The target was a ubiquitin-specific protease family C19-related protein from Brassicaceae.

Target sequence: MWNGDGTVEVNGFRVFYSEVDCVRRIFEKHPETATNIRPKNQMVKNAYMNNLLDLIDIICLAPQELTEEEIRNAENTLLELVEVGFKLDWLKNRLEELCVKKKKMEARGARMRELDGMIVEQRRVLWALETELKNEENEAVSDSARLGFDDVV

Starting minibinder: SPSKKERKEILEREILATLRVIREERKGMYKRRREGRGGDVEAEAEAKSKIPTAQATDAILLTLFLQ

Predicted structure:
Amino acid sequence: MWNGDGTVEVNGFRVFYSEVDCVRRIFEKHPETATNIRPKNQMVKNAYMNNLLDLIDIICLAPQELTEEEIRNAENTLLELVEVGFKLDWLKNRLEELCVKKKKMEARGARMRELDGMIVEQRRVLWALETELKNEENEAVSDSARLGFDDVV
Amino acid sequence: SPSKKERKEILEREILATLRVIREERKGMYKRRREGRGGDVEAEAEAKSKIPTAQATDAILLTLFLQ
């Protein structure tokens, strides 16, 4: 049995007290969302609302927090909810934005790895030049060393 | 003994509670992923992402079959 958080009915859905504000705001902003859903069974309706809230939580994540598989699963969940009659164009738009951000993030990551590789290679070249310079400096010291009396005689 | 209405309400709450536990476990996984947990982040992320997705699908199917 669920302890510590009661439930209440909002717009025909049973939700937990902690979810009331979110669900209320969904219907205030998008009143069309559930006006024509097919399920009549209350437990089925409640389960789909829970799935919608779950989907919203996922779509609120940053692109780097989601894998491509998780995004595909979110897309499939969205399609299932639309198939039962939810009007979710507003959420589909957000999911499309997330997908675009994911692709941009991947491209940016690839460019960053490319630049890092170039930096590593340039550091290798720099170290080689520094070594060559040190060798020339050492040779110059050796070449300019004065002979002592005992070296001459 | 509880009425038919009371038994239905208890079942509805238990189903919702189960679905919420699954949801909260998924949220916890994403929070740990965001905070840079120790260990292999790439492998852990792939394993945990599959589990929450499968759990969500199973929860919906379980709810439908319990009717």
């Amino acid at each position: 049995m669920w302890n510590g958080d009661g439930t209440v009915e909002v717009n025909g859905f049973r939700v937990f007290y902690s979810e009331v504000d979110c669900v209320r705001r969904i219907f205030e902003k998008h009143p069309e969302t559930a006006t024509n859903i097919r399920p009549k069974n209350q437990m089925v309706k409640n389960a789909y609302m829970n799935n919608l809230l779950d989907l919203i939580d996922i779509i609120c994540l940053a692109p780097q927090e989601l894998t491509e598989e998780e995004i595909r699963n979110a897309e499939n969940t969205l399609l299932e909810l639309v198939e039962v009659g939810f009007k979710l164009d507003w959420l589909k738009n957000r999911l499309e934005e997330l997908c675009v951000k994911k692709k941009k993030m991947e491209a940016r990551g690839a460019r960053m790895r490319e630049l890092d590789g170039m930096i590593v290679e340039q550091r290798r070249v720099l170290w080689a030049l520094e070594t060559e310079l040190k060798n020339e400096e050492n040779e110059a010291v050796s070449d300019s060393a004065r002979l002592g009396f005992d070296d001459v005689v | 003994s509880p009425s038919k209405k009371e038994r239905k309400e208890i079942l509805e709450r238990e189903i919702l509670a189960t679905l919420r536990v699954i949801r909260e476990e998924r949220k916890g996984m994403y929070k740990r992923r965001r905070e840079g947990r120790g260990g292999d982040v790439e492998a852990e992320a792939e394993a945990k992402s599959k589990i929450p997705t499968a759990q969500a699908t199973d929860a919906i199917l379980l709810t439908l079959f319990l009717q």

Every structure and every effect on binding described here was predicted by computer, not measured.

## Mutant 1: Arg33→Tyr

Once Arg33→Tyr was introduced into the binder's first helix, the predicted interaction weakened. In the parent, the best design so far, arginine formed a salt bridge with the target's Glu70 and lay against Glu65, hydrogen-bonding to its backbone. The mutant could not be placed reliably, but a neutral ring plausibly suited this acidic patch less well.

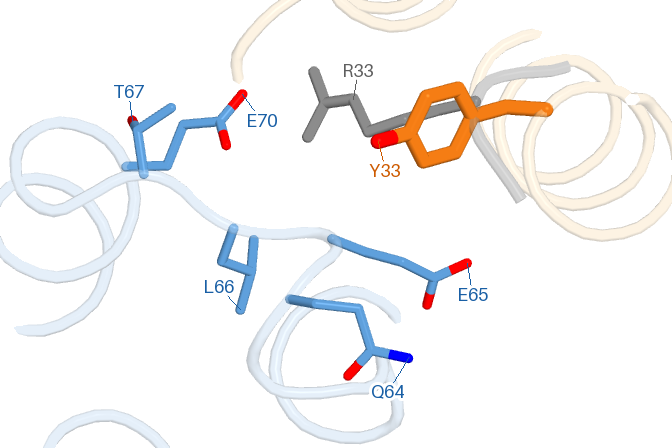
Arg33→Tyr, with the old side chain gray, the new one orange, and target residues including Glu65 and Glu70 blue. Throughout, dashed lines are the polar contacts of just the one model drawn; the description keeps to bonds found in a majority of the models.

## Mutant 2: Ser49→Asn

With Ser49→Asn present, the binder's modelled hold stayed about the same. Serine, on the second helix, had rested against the target's Glu70, while asparagine found no lasting partner, suggesting that this contact mattered little. The parent was kept.

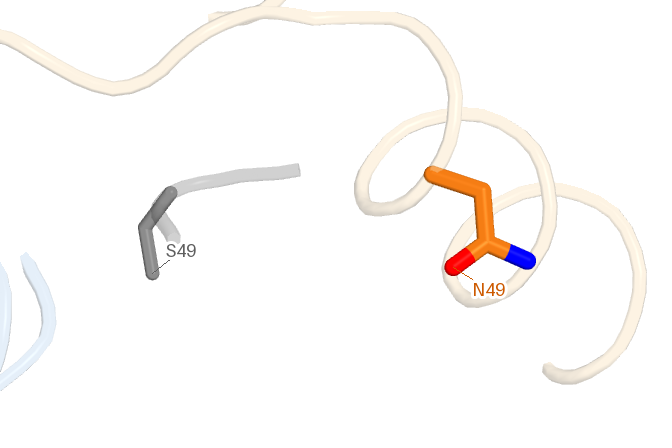
Ser49→Asn, with the parent overlaid on the new pose and no target residue near enough to draw.

## Mutant 3: Leu16→Val + Arg26→Gln

Leu16→Val + Arg26→Gln was expected to weaken binding. Leucine had covered the target's strand residues Arg14 and Phe16, and arginine had paired with its Asp54 and touched Ile58. No dependable arrangement emerged for the mutant. Valine's shorter reach, glutamine's lack of charge, or both could have been responsible.

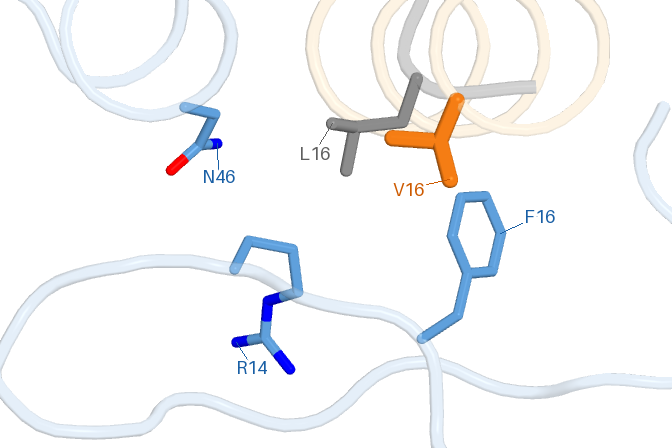
Leu16→Val, overlaid on the parent's pose beside target Arg14, Phe16 and Asn46.

## Mutant 4: Tyr30→Asn + Ser49→Lys

With Tyr30→Asn + Ser49→Lys, predicted affinity decreased. The first-helix tyrosine had nestled against the target's Leu61, Leu66 and Glu70, hydrogen-bonding to the last. A small polar asparagine would probably cover those leucines poorly, although the mutant's placement was uncertain and the lysine may have contributed.

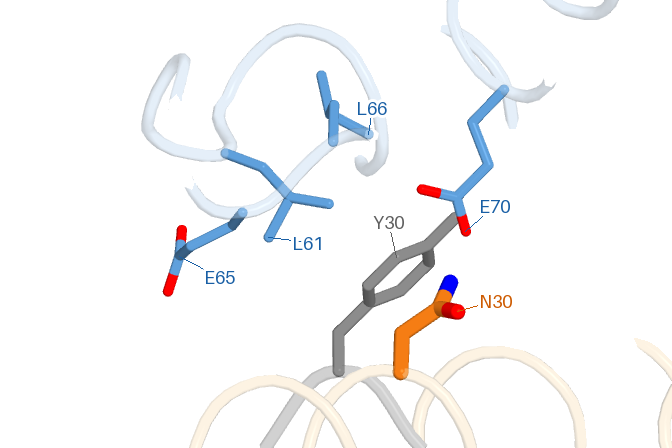
Tyr30→Asn near target Leu61, Leu66 and Glu70.

## Mutant 5: Arg26→Lys

After Arg26→Lys, the computed affinity was higher, and this mutant became the parent. Lysine kept both the salt bridge to target Asp54 and the packing against Ile58, so local contacts did not explain the gain. Elsewhere, binder Leu61 met target Tyr48 and binder Leu64 met target Met43, while binder Ile15 and Arg20 left target Met43 and Trp2, respectively.

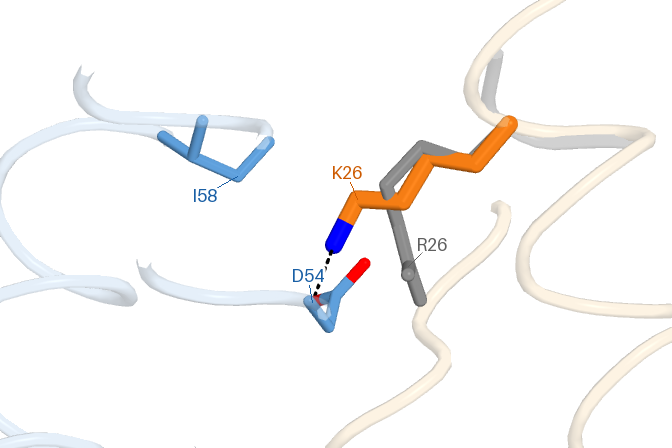
Arg26→Lys beside target Asp54 and Ile58.

## Mutant 6: Arg23→Met

Once Arg23→Met was introduced, the predicted interaction weakened sharply. From the middle of the first helix, arginine had formed salt bridges with the target's Glu19 and Asp57, hydrogen-bonded to Asn50, and leaned on Leu53 and Asp54. The mutant's structure was unreliable, but a long, greasy side chain may have been unwelcome among so many polar groups.

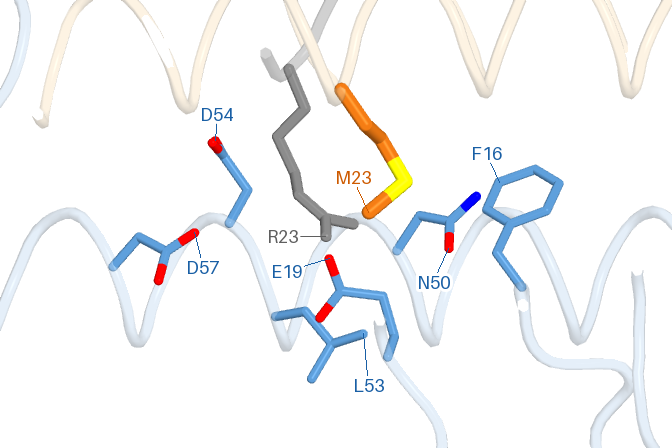
Arg23→Met among target Glu19, Asn50, Leu53, Asp54 and Asp57.

## Mutant 7: Leu16→Val + Arg20→Leu

With Leu16→Val + Arg20→Leu in place, the modelled hold loosened greatly. Arginine had paired with the target's Asp5, hydrogen-bonded to Ser18 and shared Phe16 with binder Leu16. A leucine could make neither polar contact, and valine tends to suit helices poorly. Without a trustworthy model of the complex, either explanation remained tentative.

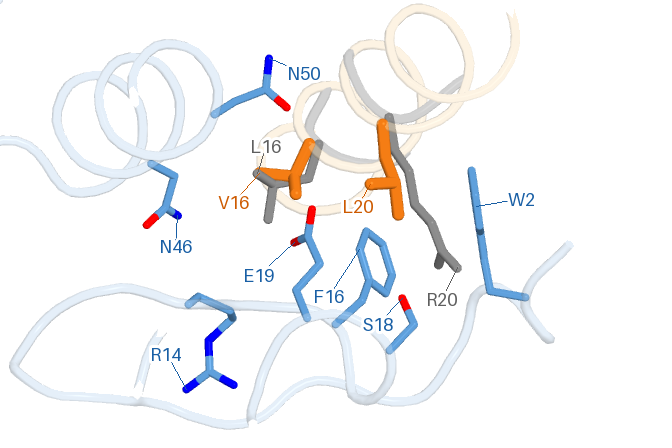
Leu16→Val + Arg20→Leu near target Arg14, Phe16 and Ser18.

## Mutant 8: Tyr30→Glu

Tyr30→Glu was expected to weaken binding severely. The parent's ring lay against the target's Ile58, Leu61 and Leu66, with a hydrogen bond to Glu70. The mutant could not be positioned with confidence. Glutamate probably gave up hydrophobic coverage while bringing negative charge to an already acidic surface.

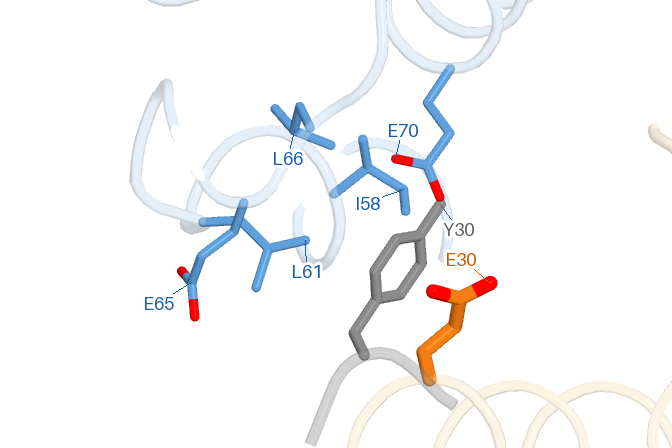
Tyr30→Glu beside target Ile58, Leu61, Leu66 and Glu70.

## Mutant 9: Arg34→Lys + Asp58→Leu

With Arg34→Lys + Asp58→Leu, predicted affinity increased greatly, and both mutations were carried forward. Position 34 traded a salt bridge with target Glu65 for packing against target Leu61. On the second helix, Asp58 had sat near target Glu80, whereas leucine made no persistent contact. Relief of that charge repulsion may have helped, but neither mutation was tested alone.

The binder also shifted. Its Ile15 and Leu16 took over from Leu11 on target Met43, its Leu16 left target Arg14 and Phe16, and its Leu19 reached that phenylalanine.

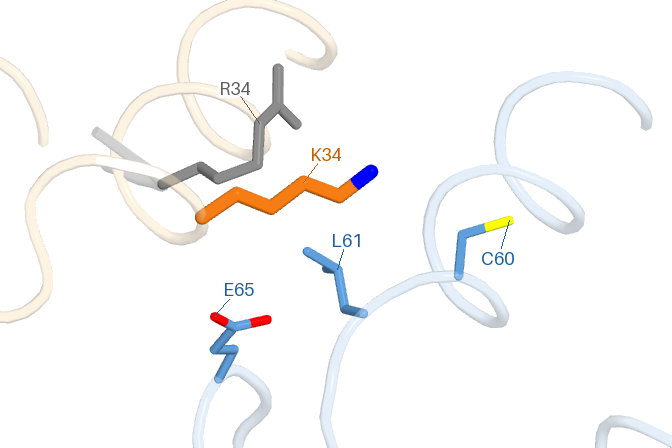
Arg34→Lys near target Cys60, Leu61 and Glu65, with the previous parent overlaid on the new pose.

## Mutant 10: Pro52→Ala + Phe65→Ile

After Pro52→Ala + Phe65→Ile, the computed affinity was higher, making this the new parent. Neither residue at position 52 held a steady contact with the target. At 65, isoleucine stayed on target Met43 but lost phenylalanine's contact with Asn41. Removing proline may have steadied the second helix, or isoleucine may have fitted better; the contacts did not settle it.

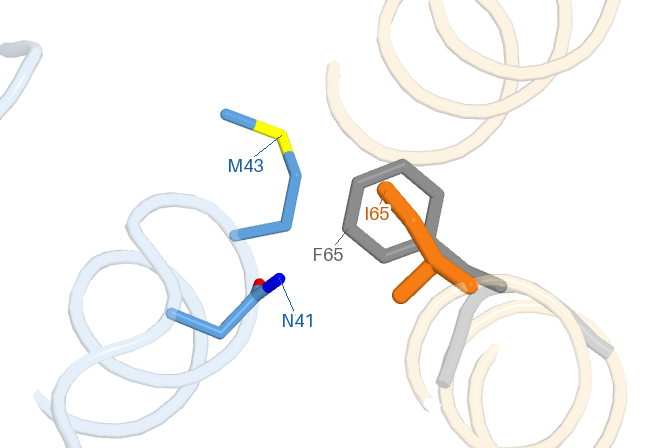
Phe65→Ile beside target Asn41 and Met43.

## Mutant 11: Leu16→Glu + Arg33→Pro

Once Leu16→Glu + Arg33→Pro was introduced, the predicted interaction became much weaker. Leucine had pressed against the target's Asp5 and Met43, but glutamate only grazed Thr7, Phe16 and Met43. Proline lost arginine's links to target Glu65 and Glu70 and may have distorted the helix. Binder Lys34 moved from target Leu61 to pair with Glu70, apparently without making up the loss.

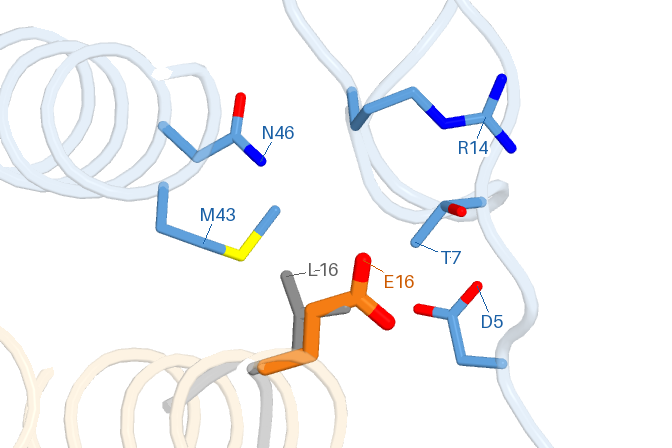
Leu16→Glu near target Asp5, Thr7 and Met43.

## Mutant 12: Leu16→Ile + Glu46→Arg

With Leu16→Ile + Glu46→Arg present, the modelled hold was essentially unchanged, and the parent stayed. Isoleucine remained on the target's Met43 and exchanged Asp5 for Phe16, consistent with one sizeable hydrophobic residue standing in for another. Position 46, on the second helix, had no regular target partner with either charge.

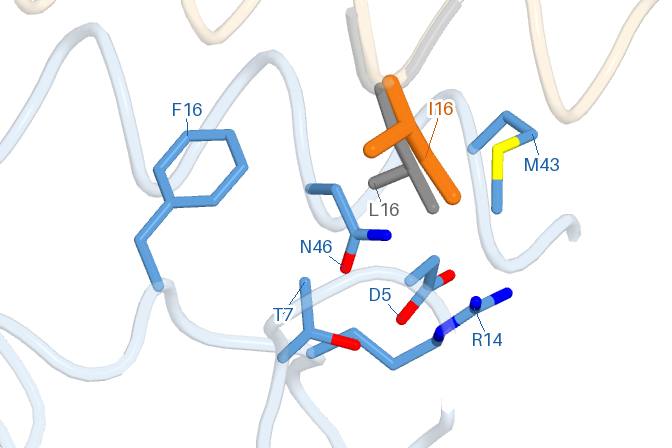
Leu16→Ile near target Asp5, Phe16 and Met43.

## Mutant 13: Leu16→Ile + Ala52→Ser

Leu16→Ile + Ala52→Ser was expected to leave binding about as it was. Here isoleucine kept leucine's contacts with target Asp5 and Met43 and added Arg14, to no evident benefit. Serine, like alanine before it, did not consistently reach the target. Neither mutation was retained.

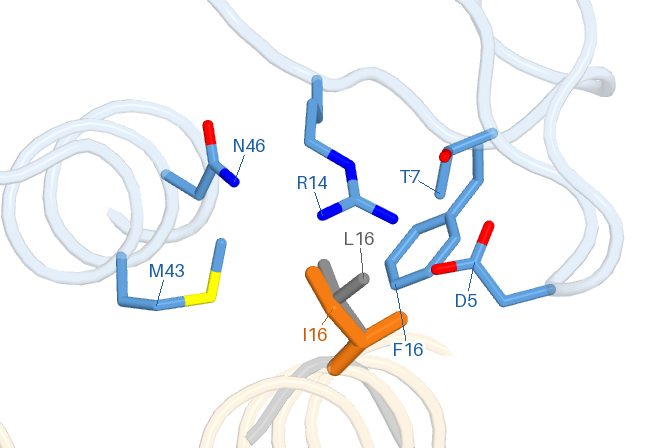
Leu16→Ile beside target Asp5, Arg14 and Met43.

## Mutant 14: Ile15→Met + Arg23→Leu

With Ile15→Met + Arg23→Leu, predicted affinity decreased. Methionine preserved the contact with target Met43. Leucine touched the target's Phe16 and Glu19, replacing arginine's salt bridges to Glu19 and Asp57 with hydrophobic bulk that may have suited those acids poorly. Binder Lys27 picked up target Asp57, but binder Leu19 lost its backbone hydrogen bond to target Asn50, and binder Leu62 left target Met43.

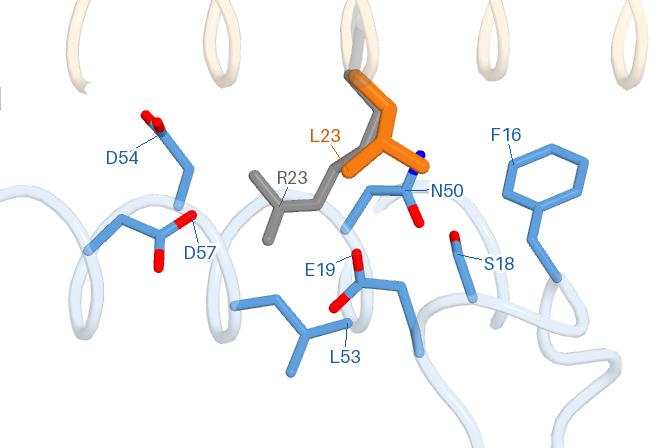
Arg23→Leu among target Phe16, Glu19 and Asp57.

## Mutant 15: Lys26→Tyr + Arg33→His

After Lys26→Tyr + Arg33→His, the computed affinity was far lower. Both rings still reached the target, tyrosine at Asp54 and Ile58 and histidine at Leu61 and Glu65, but the old side chains' salt bridges to Asp54 and Glu70 were gone. Among other rearrangements, binder Tyr30 lost target Asp54 while binder Arg23 paired with it. Packing seemed a poor substitute for positive charge at one or both sites.

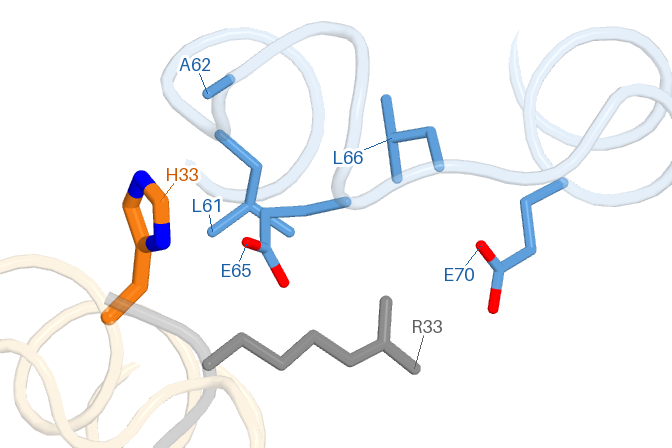
Arg33→His near target Leu61, Glu65 and Glu70.

## Mutant 16: Ile22→Asn + Tyr30→Lys

Once Ile22→Asn + Tyr30→Lys was introduced, the predicted interaction weakened. Isoleucine had only brushed the target's Asn50, whereas asparagine hydrogen-bonded to Asn50 and Asp54. Lysine still lay along target Asp57, Ile58 and Leu61 but lacked tyrosine's packing and hydrogen bond with Asp54. The new polar contacts may not have repaid the lost ring, though asparagine could have carried its own cost.

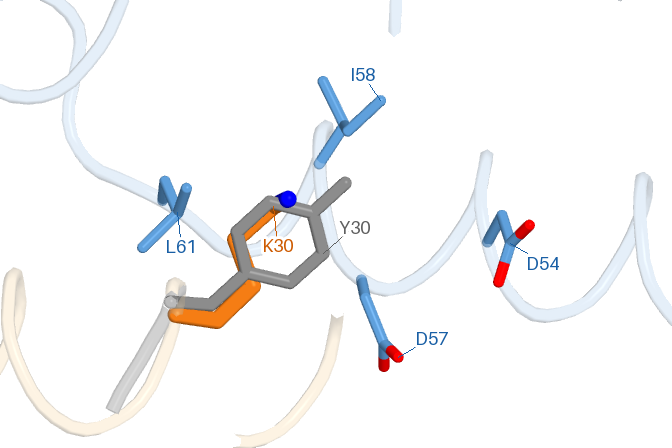
Tyr30→Lys beside target Asp54, Asp57, Ile58 and Leu61.

## Mutant 17: Arg23→Ala + Lys48→Arg

With Arg23→Ala + Lys48→Arg in place, the modelled hold stayed about the same, so the parent was kept. Alanine gave up the salt bridges to target Glu19 and Asp57, while position 48 remained paired with target Glu70. Binder Lys27 took up target Asp57, but it had also done so in the Leu23 mutant. Perhaps a small side chain left the acids better hydrated than a bulky hydrophobic one, or Arg48 offset a loss.

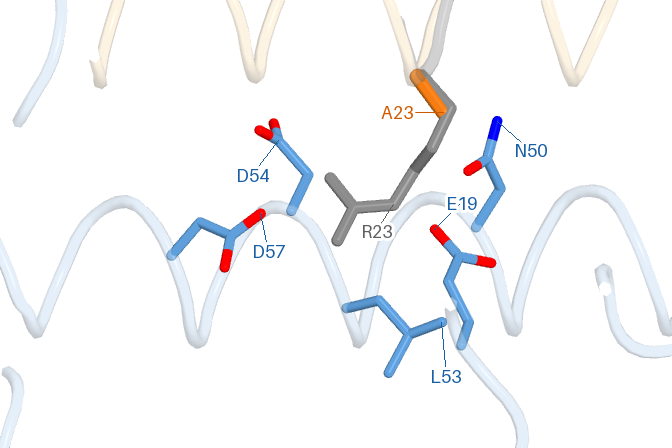
Arg23→Ala among target Glu19, Asn50 and Asp57.

## What this target wants from a binder

The best design was mutant 10, carrying Arg26→Lys + Arg34→Lys + Pro52→Ala + Asp58→Leu + Phe65→Ile. It was predicted to bind far better than the start, with a confidently modelled interface.

Final sequence: SPSKKERKEILEREILATLRVIREEKKGMYKRRKEGRGGDVEAEAEAKSKIATAQATLAILLTLILQ

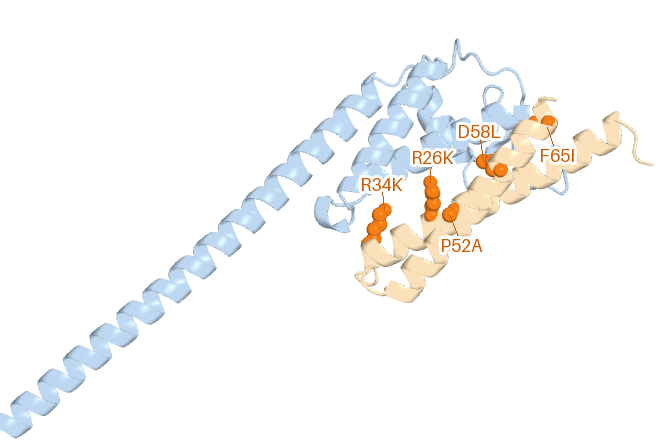
The final complex, with the target pale blue, the binder pale orange, and side chains that differ from the start as orange spheres.

The predictions favored hydrophobic binder residues around the target's Met43 and Val44, supplied by Ile15 and Leu16 on the first helix and Leu62, Ile65 and Leu66 on the second. Nearby, binder Leu19 spanned target Phe16, Asn46, Ala47 and Asn50. Position 16 accepted leucine or isoleucine, while valine and glutamate appeared only in double mutants that fared worse.

Farther along, the favored design met acids with positive charge: binder Lys26 faced target Asp54, Lys27 faced target Glu19, and Arg33 and Lys48 faced target Glu70. Binder Arg20 hydrogen-bonded to the backbone of target Asp5. Tyrosine was preferred at position 30, where it covered target Ile58 and Leu61 and hydrogen-bonded to Asp54.

The predictions argued against replacing the binder's Tyr30 or Arg33, and against bulky hydrophobic residues at position 23, where arginine served and alanine was tolerated alongside Arg48. More tentatively, since most of the evidence came from paired mutations, they favored keeping proline out of the helices and keeping the binder's acidic side chains away from the target's own.